# Fitting an antibody Fv to a PAS fold-3 domain

The site on this PAS fold-3 domain-containing protein from Alphaproteobacteria posed a problem of mixed chemistry. Its helices presented leucine, isoleucine and alanine side chains alongside both acidic and basic residues. A binder had to cover the nonpolar surface while finding partners for charges of either sign, since burying a charged group without one is usually costly.

Target sequence: MGEQLHAFGNGRDTDSLGFYSWSVPENLVFGDDNVARFFKMEVQRLRQGLPIEAILDRIHVDDRPRIAQAIHTAIVQGGFYQETYRVLQPDTDALMVLASGRCFRDETGTPACWAGMIVADPLEQLEHQNALTFHCRSALEIAEQSGQRTVAGQLRTVLQVIQRWS

Starting Fv: VH: EVQLVESGAEVKKPGSSVKVSCKASGYSFLSLAIHWVRQAPGQGLEWMGGILLLIDTTYYAQKFQGRVTITADESTSTAYMELSSLRSEDTAVYYCARPPTDPLSDNDVWGQGTTVTVSS VL: QSALTQPASVSGSLGQSVTISCTGTSSDVGRYYYASWYQQHPGKAPNLMIYETTRASGVSNRFSGSKSGNTASLTISGLQAEDEADYYCSSFGRGSKWVFGGGTKLTVL

Predicted structure:
């Protein structure tokens, strides 16, 4: 494969982000290739639709009660769903994900569809930010030592933005 | 390791109702779909309906629409099936069960069955 | 009439193979068709043998499932006396509807 300029090998936002939908009345969950990969499911089955129970069965047993309650609350009361949980992996440690979504209702107030997204390994995303902070600080030190005031000022601003963001 | 345990056998008169319970253990009840399947003597399996409390939804087979009511009580991890206006043709074994949904799932789970006899 | 059609009975001799067919008759069932095969001995609850083409845990490799179009097949090789039972195909799909075939009685000769 062609080697890309991936300086840190961990900045693959499209590989770490998946999108899913759930037809609530038909109880069919659909997802993209990344969701299938995160949940270790066959892509074709996920494109045909799976009942939500199949998804819940892939969640670590210790997380299932909390996640089931959160989903149920979003179905009954509405509102934004956002939870972290472990997804079982048959040959490695469980994969941590951050899942979010929202249930849309029809004109009678009945749950109709649910749309959302899943971020794989959110701790890895934090590690990328920590590396960015480290390199920005190193660059700032060089700019200050070489008397490059404008560059140093811009790097201080970047560091403030990174720290507020995290 | 889901287990489903049903209530005991019942003898009922025509025109009355029966309510069969199904207590689940070993899994999050909220996320568990529980369905009801009956089998008359010498006959095949017949789906009646089911409940998925996660999404607050009950499902009914058209044949039983209007006579069957399926409910669940999360606090006791118990599902119920009530069949009204009983006839002799309703004499059957009534199972609660979890349908298979994914080839990576565990084996199916069935209750032991509840025999309901409708006779005068 | 069931949306899944099975033969009423099949028979085979000890050590031989037998195949039981299950054909979907509704486009909705066929579109989301997840065939499963159950074995049921008298007085017992049904027991899952095959989910689509995958054997359930603990099921002998003498049992296999296949699918072609709207027809699923259960094949039992090396027939043994304990294989004499009723066999049901089923599907679970859209709207959480659970459909069963009419059942096939297997007689081992």
């Amino acid at each position: 494969m062609g080697e890309q300029l991936h300086a840190f090998g961990n900045g693959r936002d499209t590989d770490s982000l998946g999108f899913y939908s759930w037809s609530v009345p038909e109880n069919l969950v659909f997802g993209d290739d990344n969701v299938a990969r995160f949940f270790k499911m066959e892509v074709q089955r996920l494109r045909q639709g799976l009942p939500i129970e199949a998804i819940l069965d892939r969640i670590h047993v210790d997380d299932r009660p909390r996640i089931a309650q959160a989903i149920h609350t979003a179905i009954v009361q509405g509102g934004f769903y956002q939870e972290t949980y472990r997804v079982l992996q048959p040959d490695t440690d469980a994969l941590m994900v951050l899942a979010s979504g929202r249930c849309f209702r029809d004109e009678t107030g009945t749950p109709a569809c649910w749309a959302g997204m899943i971020v794989a390994d959110p701790l890895e995303q934090l590690e990328h930010q920590n590396a960015l902070t480290f390199h920005c600080r190193s660059a700032l030190e060089i700019a200050e030592q070489s008397g490059q005031r404008t560059v140093a000022g811009q790097l201080r601003t970047v560091l403030q933005v990174i720290q507020r963001w995290s | 390791e889901v287990q489903l345990v049903e209530s005991g056998a019942e003898v009922k008169k025509p025109g009355s109702s029966v309510k069969v319970s199904c207590k689940a253990s070993g899994y999050s009840f909220l996320s568990l779909a529980i369905h009801w399947v009956r089998q008359a003597p010498g006959q095949g399996l017949e789906w009646m309906g089911g409940i998925l409390l996660l999404i607050d939804t009950t499902y009914y087979a058209q044949k039983f629409q209007g006579r069957v009511t399926i409910t669940a009580d999360e606090s006791t991890s118990t599902a119920y099936m009530e069949l009204s206006s009983l006839r002799s043709e309703d004499t059957a074994v009534y199972y609660c069960a979890r349908p298979p949904t994914d080839p990576l799932s565990d084996n199916d789970v069935w209750g032991q069955g509840t025999t309901v006899t409708v006779s005068s | 009439q069931s949306a899944l059609t099975q033969p009423a009975s099949v028979s085979g001799s000890l050590g031989q193979s037998v195949t039981i067919s299950c054909t979907g008759t509704s486009s909705d069932v066929g579109r989301y068709y997840y065939a499963s095969w159950y074995q049921q001995h008298p007085g017992k609850a049904p027991n899952l043998m095959i989910y689509e083409t995958t054997r359930a845990s603990g099921v002998s490799n003498r049992f296999s499932g296949s699918k072609s179009g709207n027809t699923a097949s259960l094949t039992i090789s090396g027939l043994q006396a304990e294989d004499e039972a009723d066999y049901y195909c089923s599907s679970f799909g859209r709207g959480s509807k659970w459909v069963f075939g009419g059942g096939t009685k297997l007689t081992v000769l």

Binder residues are labelled heavy or light, and numbering runs sequentially along each chain, without an antibody numbering scheme. Every structure here was computed, and so was every rise, fall or lack of change in binding; nothing was measured. Each variant was made from the incumbent, the best design up to that point.

## Heavy S28D

Heavy S28D, in CDR-H1, sent computed binding up. The serine had rested against target P65. Aspartate kept that contact and also reached target R64, packing against it and forming a salt bridge. The new charge pair was the likely source of the gain, and this variant became the incumbent.

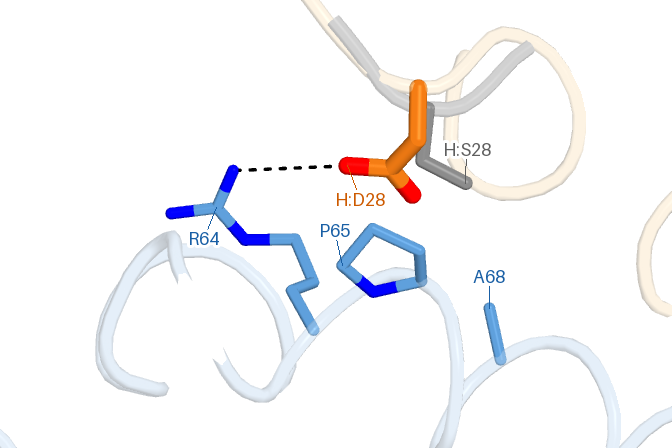
Heavy S28D beside target R64, P65 and A68, with the old side chain in gray, the new one in orange and target residues in blue. Throughout, dashed lines are the polar contacts of just the one model drawn; the text follows the consensus of the predictions, so the two can differ.

## Light G95K

With light G95K, in CDR-L3, computed binding stayed about level. The glycine had made a backbone-to-backbone hydrogen bond with target E26. Lysine preserved it and laid its side chain against E26, but formed no salt bridge despite the opposite charges. The incumbent stood.

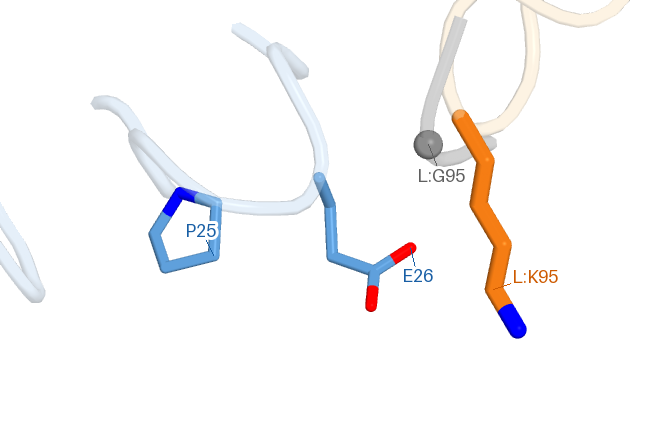
Light G95K with target P25 and E26.

## Heavy A33H and light R94K

Pairing heavy A33H with light R94K made little difference to computed binding. In CDR-H1, histidine added a hydrogen bond to target E53, which alanine had only packed against. In CDR-L3, lysine still touched target E26 and L28 but lost the arginine's salt bridge to E26, while light G95 gained a backbone hydrogen bond to that residue. Gains and losses may have cancelled, and neither substitution was kept.

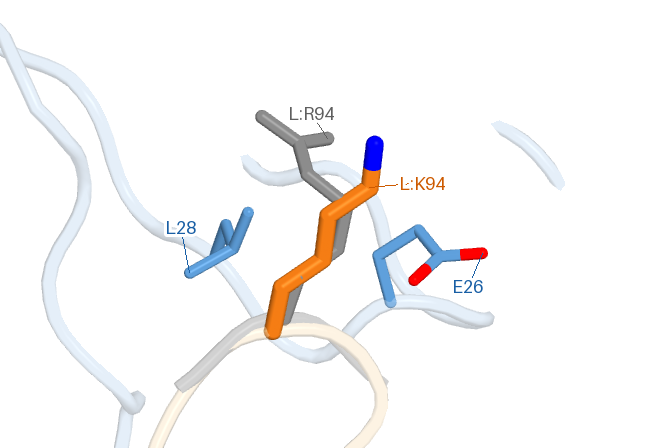
Light R94K with target E26 and L28.

## Heavy Y27E

Computed binding went down with heavy Y27E. This CDR-H1 tyrosine had hydrogen-bonded to target D57 and R64 and lain against the arginine. Glutamate formed a salt bridge with R64 but brought its negative charge close to D57, and heavy D28 lost its own packing and salt bridge with R64. Repulsion and competition for the arginine probably both contributed. The tyrosine stayed.

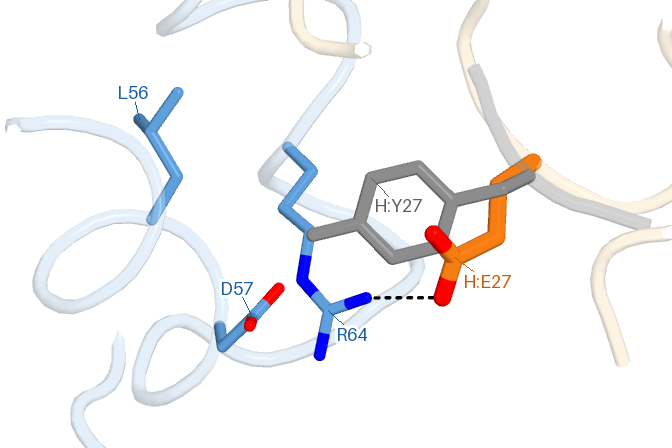
Heavy Y27E near target L56, D57 and R64.

## Heavy T101V and light Y33E

Heavy T101V and light Y33E together raised computed binding. In CDR-H3, valine kept the threonine's contacts with target P51 and A54 and extended them to E53. In CDR-L1, glutamate only grazed target Q48, where tyrosine had made no lasting contact. Exchanging a hydroxyl for a methyl plausibly suited the proline and alanine surface, although neither substitution was tested alone. Both were carried forward.

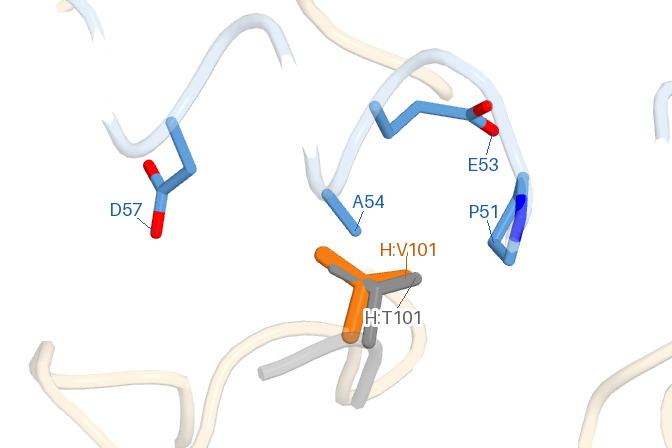
Heavy T101V with target P51, E53, A54 and D57.

## Light R31L

Light R31L left computed binding essentially unchanged. The CDR-L1 arginine had leaned on target Q48, whereas leucine found no consistent partner. That contact therefore seemed to contribute little, and the incumbent was retained.

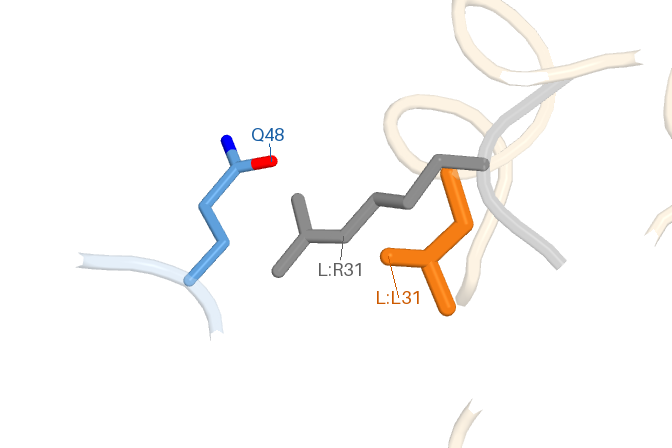
Light R31L and target Q48.

## Heavy L54I

Computed binding held steady after heavy L54I, in CDR-H2. Leucine had sat against target I52, A68 and I71; isoleucine met L56, A68, I71 and H72 and kept the backbone hydrogen bond to H72. Nearby, heavy S31 gained contact with target R64 and heavy L52 with target I52, but heavy L53 lost its backbone hydrogen bond to H72. The isomers apparently filled this hydrophobic patch about equally well, and leucine remained.

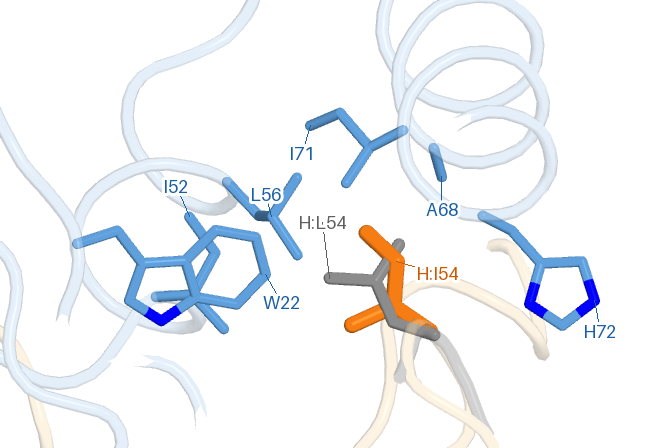
Heavy L54I among target W22, I52, L56, A68, I71 and H72.

## Heavy D28E, L52V and L54G, with light S96R

Combining heavy D28E, L52V and L54G with light S96R drove computed binding down sharply. Glycine retained the backbone hydrogen bond to target H72 but had no side chain to cover I52, A68 and I71. Heavy E28 touched target P65 without the salt bridge to R64. Heavy V52 made only glancing contacts where leucine had packed against target E53, and light R96 lost the serine's hydrogen bond to target N27.

Emptying the hydrophobic patch and breaking the charge pair were plausible causes, but their shares could not be separated. The variant was dropped.

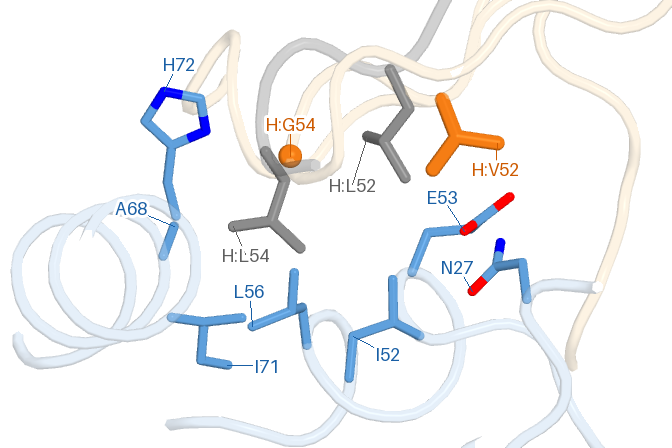
Heavy L54G and L52V with target N27, I52, E53, L56, A68, I71 and H72.

## Heavy L54I and light T53S

Heavy L54I with light T53S produced no clear shift in computed binding. Isoleucine again traded packing against target I52 for L56 and H72. Light position 53, in CDR-L2, had no stable contact as either threonine or serine. The result agreed with that of heavy L54I alone, and the incumbent did not change.

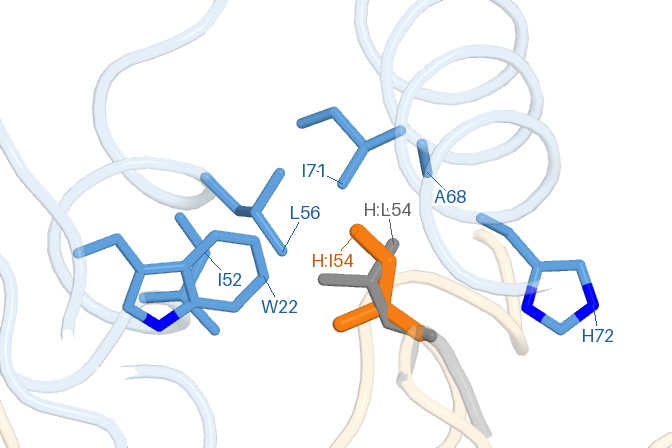
Heavy L54I with target W22, I52, L56, A68, I71 and H72.

## Heavy L54I and I55T, with light G95K and S96Q

Computed binding went up when heavy L54I and I55T were joined by light G95K and S96Q. Heavy I54 settled as it had before. The smaller, more polar heavy T55 kept contact with target W22 but let go of V24 and I75. Light K95 now formed a salt bridge with target E26 in addition to the backbone hydrogen bond, and light Q96 hydrogen-bonded to target E53, whereas serine had bonded to N27.

Heavy L54I and light G95K had each been neutral alone, so the gain may have come from the other substitutions or from the combination. All four entered the incumbent.

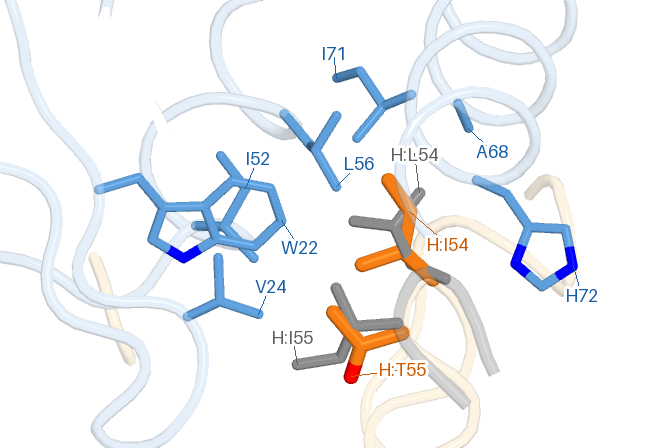
Heavy L54I and I55T with target W22, V24, I52, L56, A68, I71 and H72.

## Light Y34L

Light Y34L, in CDR-L1, had no appreciable effect on computed binding. Tyrosine had merely brushed target R45, and leucine made no persistent contact. Elsewhere, heavy S105 gained a hydrogen bond to target D57, while heavy S31 lost touch with target L56. The position appeared peripheral, and the substitution was not adopted.

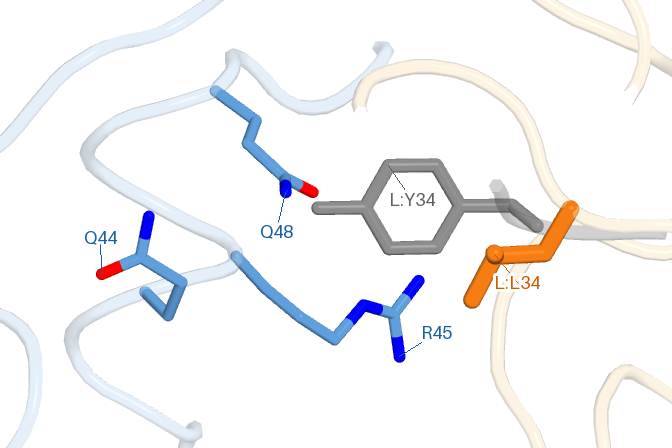
Light Y34L with target Q44, R45 and Q48.

## Heavy N107D, with light R31K, K95R and Q96H

Heavy N107D plus light R31K, K95R and Q96H lowered computed binding. In CDR-H3, aspartate placed a negative charge near target D57, which the neutral asparagine had only skimmed, and heavy S105 lost its packing there. Light H96 hydrogen-bonded to target N27 in place of E53. Light R95 reproduced the lysine's interactions with target E26, and light K31 gave up only a faint contact with target Q48. Repulsion at D57 and the lost bond to E53 were the likeliest explanations, though neither was isolated. None of the substitutions was kept.

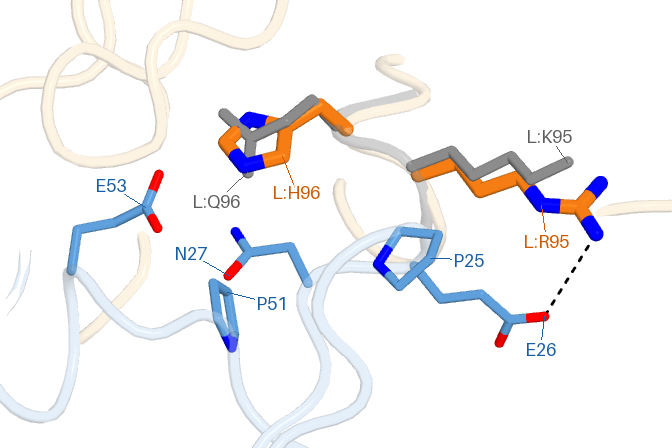
Light K95R and Q96H with target P25, E26, N27, P51 and E53.

## Heavy Y27W, D28L and S31R, with light Y51F

Computed binding fell with heavy Y27W, D28L and S31R and light Y51F. None of the new CDR-H1 side chains engaged the target consistently. Gone were the tyrosine's hydrogen bonds to target D57 and R64, the aspartate's salt bridge to R64 and the serine's packing against L56 and R64. In the light framework, phenylalanine lacked the tyrosine's hydroxyl and lost the hydrogen bond to target R45. The loss of polar partners for charged residues probably explained the decline, and the incumbent stood.

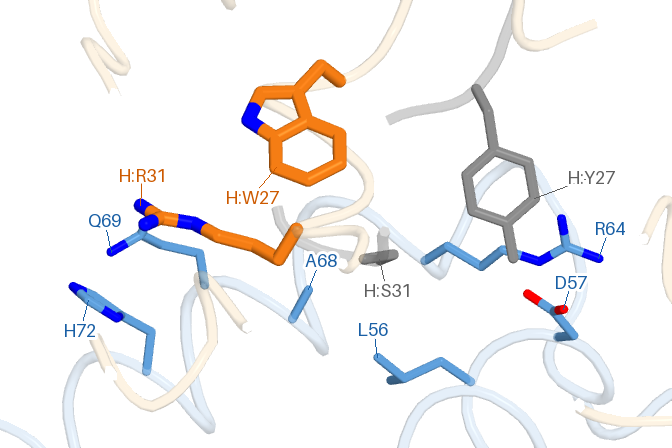
Heavy S31R and Y27W with target L56, D57, R64, A68, Q69 and H72.

## Heavy I54F and N107S

Heavy I54F and N107S took computed binding far down. Phenylalanine reached target I52 and kept L56 and I71, but no longer packed against A68 or H72, although the backbone hydrogen bond survived. Heavy L30, S31 and L52 lost contacts with target H72, L56 and N27, respectively. Heavy position 107 stayed in marginal contact with target D57. The ring may have been too bulky for the patch, but the serine's part could not be excluded. Both were discarded.

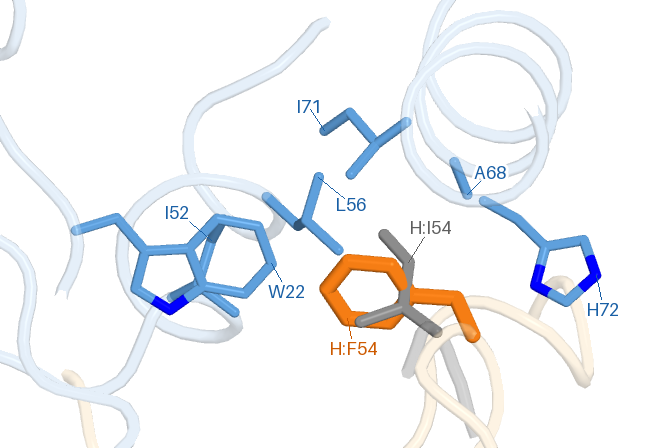
Heavy I54F among target W22, I52, L56, A68, I71 and H72.

## Heavy L52V, Y59H and L104K, with light Y51D

For heavy L52V, Y59H and L104K with light Y51D, computed binding went down. The shorter heavy V52 kept target N27 but lost I52, and heavy position 59 remained at the fringe. In CDR-H3, leucine's packing against target R58 gave way to a lysine that just reached K40 and R58, both positive like itself. Light D51 lost the hydrogen bond to target R45 and, despite its complementary charge, made no stable contact. Any of these losses could have mattered, and the variant was set aside.

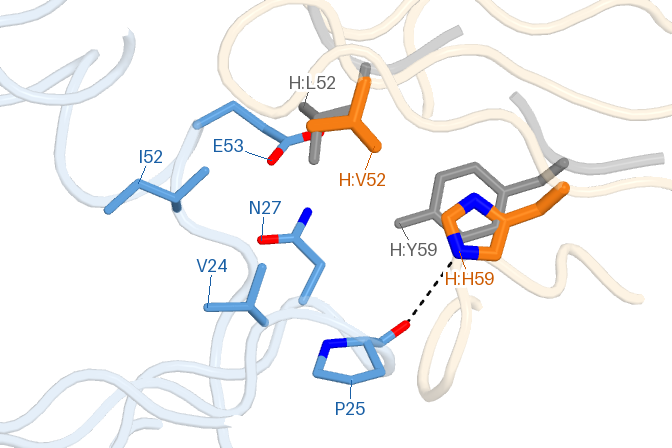
Heavy L52V and Y59H with target V24, P25, N27, I52 and E53.

## Light F92L

After light F92L, computed binding was much the same. The CDR-L3 phenylalanine had lain against target P51, which leucine hardly reached, and heavy S31 lost contact with target L56. The contacts did not explain why these losses were tolerated. Phenylalanine was retained.

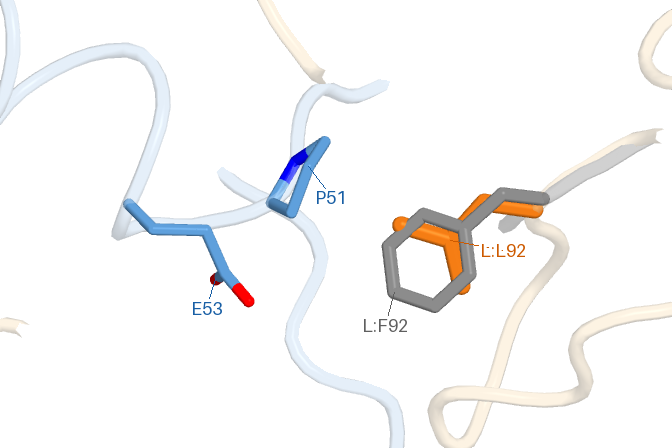
Light F92L with target P51 and E53.

## Heavy S28D, L54I, I55T and T101V, with light Y33E, G95K and S96Q

The best design overall carried these seven substitutions. Its computed binding was far above that of the starting Fv, and its interface was predicted with confidence.

Final Fv: VH: EVQLVESGAEVKKPGSSVKVSCKASGYDFLSLAIHWVRQAPGQGLEWMGGILLITDTTYYAQKFQGRVTITADESTSTAYMELSSLRSEDTAVYYCARPPVDPLSDNDVWGQGTTVTVSS VL: QSALTQPASVSGSLGQSVTISCTGTSSDVGRYEYASWYQQHPGKAPNLMIYETTRASGVSNRFSGSKSGNTASLTISGLQAEDEADYYCSSFGRKQKWVFGGGTKLTVL

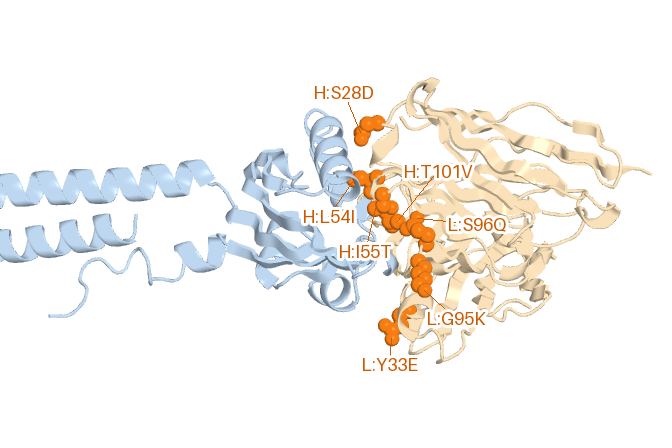
The whole final complex, with the target in pale blue, the binder in pale orange and side chains that differ from the start as orange spheres.

## What the target wanted from a binder

The predictions favored a branched aliphatic side chain at heavy 54, against the helical patch around target A68, I71 and H72. Leucine and isoleucine served about equally, whereas glycine and phenylalanine each appeared, with other substitutions, in the steepest declines. Heavy L30 and L52 supplied neighbouring packing, heavy V101 covered target P51, E53 and A54, and heavy L104 lay along target R58.

Around this nonpolar surface, the models favored well-placed partners for the target's charges. The clearest evidence was for aspartate at heavy 28, paired with target R64, and neutral, hydrogen-bonding tyrosine at heavy 27, spanning target D57 and R64. The best design also matched heavy R98 to target D57, heavy D102 to target R58, light Y51 and E52 to target R45, light R94 and K95 to target E26, and light Q96 to target E53, although their individual worth was not established. Light 31, 34 and 92 each tolerated leucine.

The predictions argued against adding acidic side chains beside target D57, as at heavy 27 or 107, against stripping the polar partners from target R64 and R45, and against either emptying or crowding the patch that heavy 54 occupied.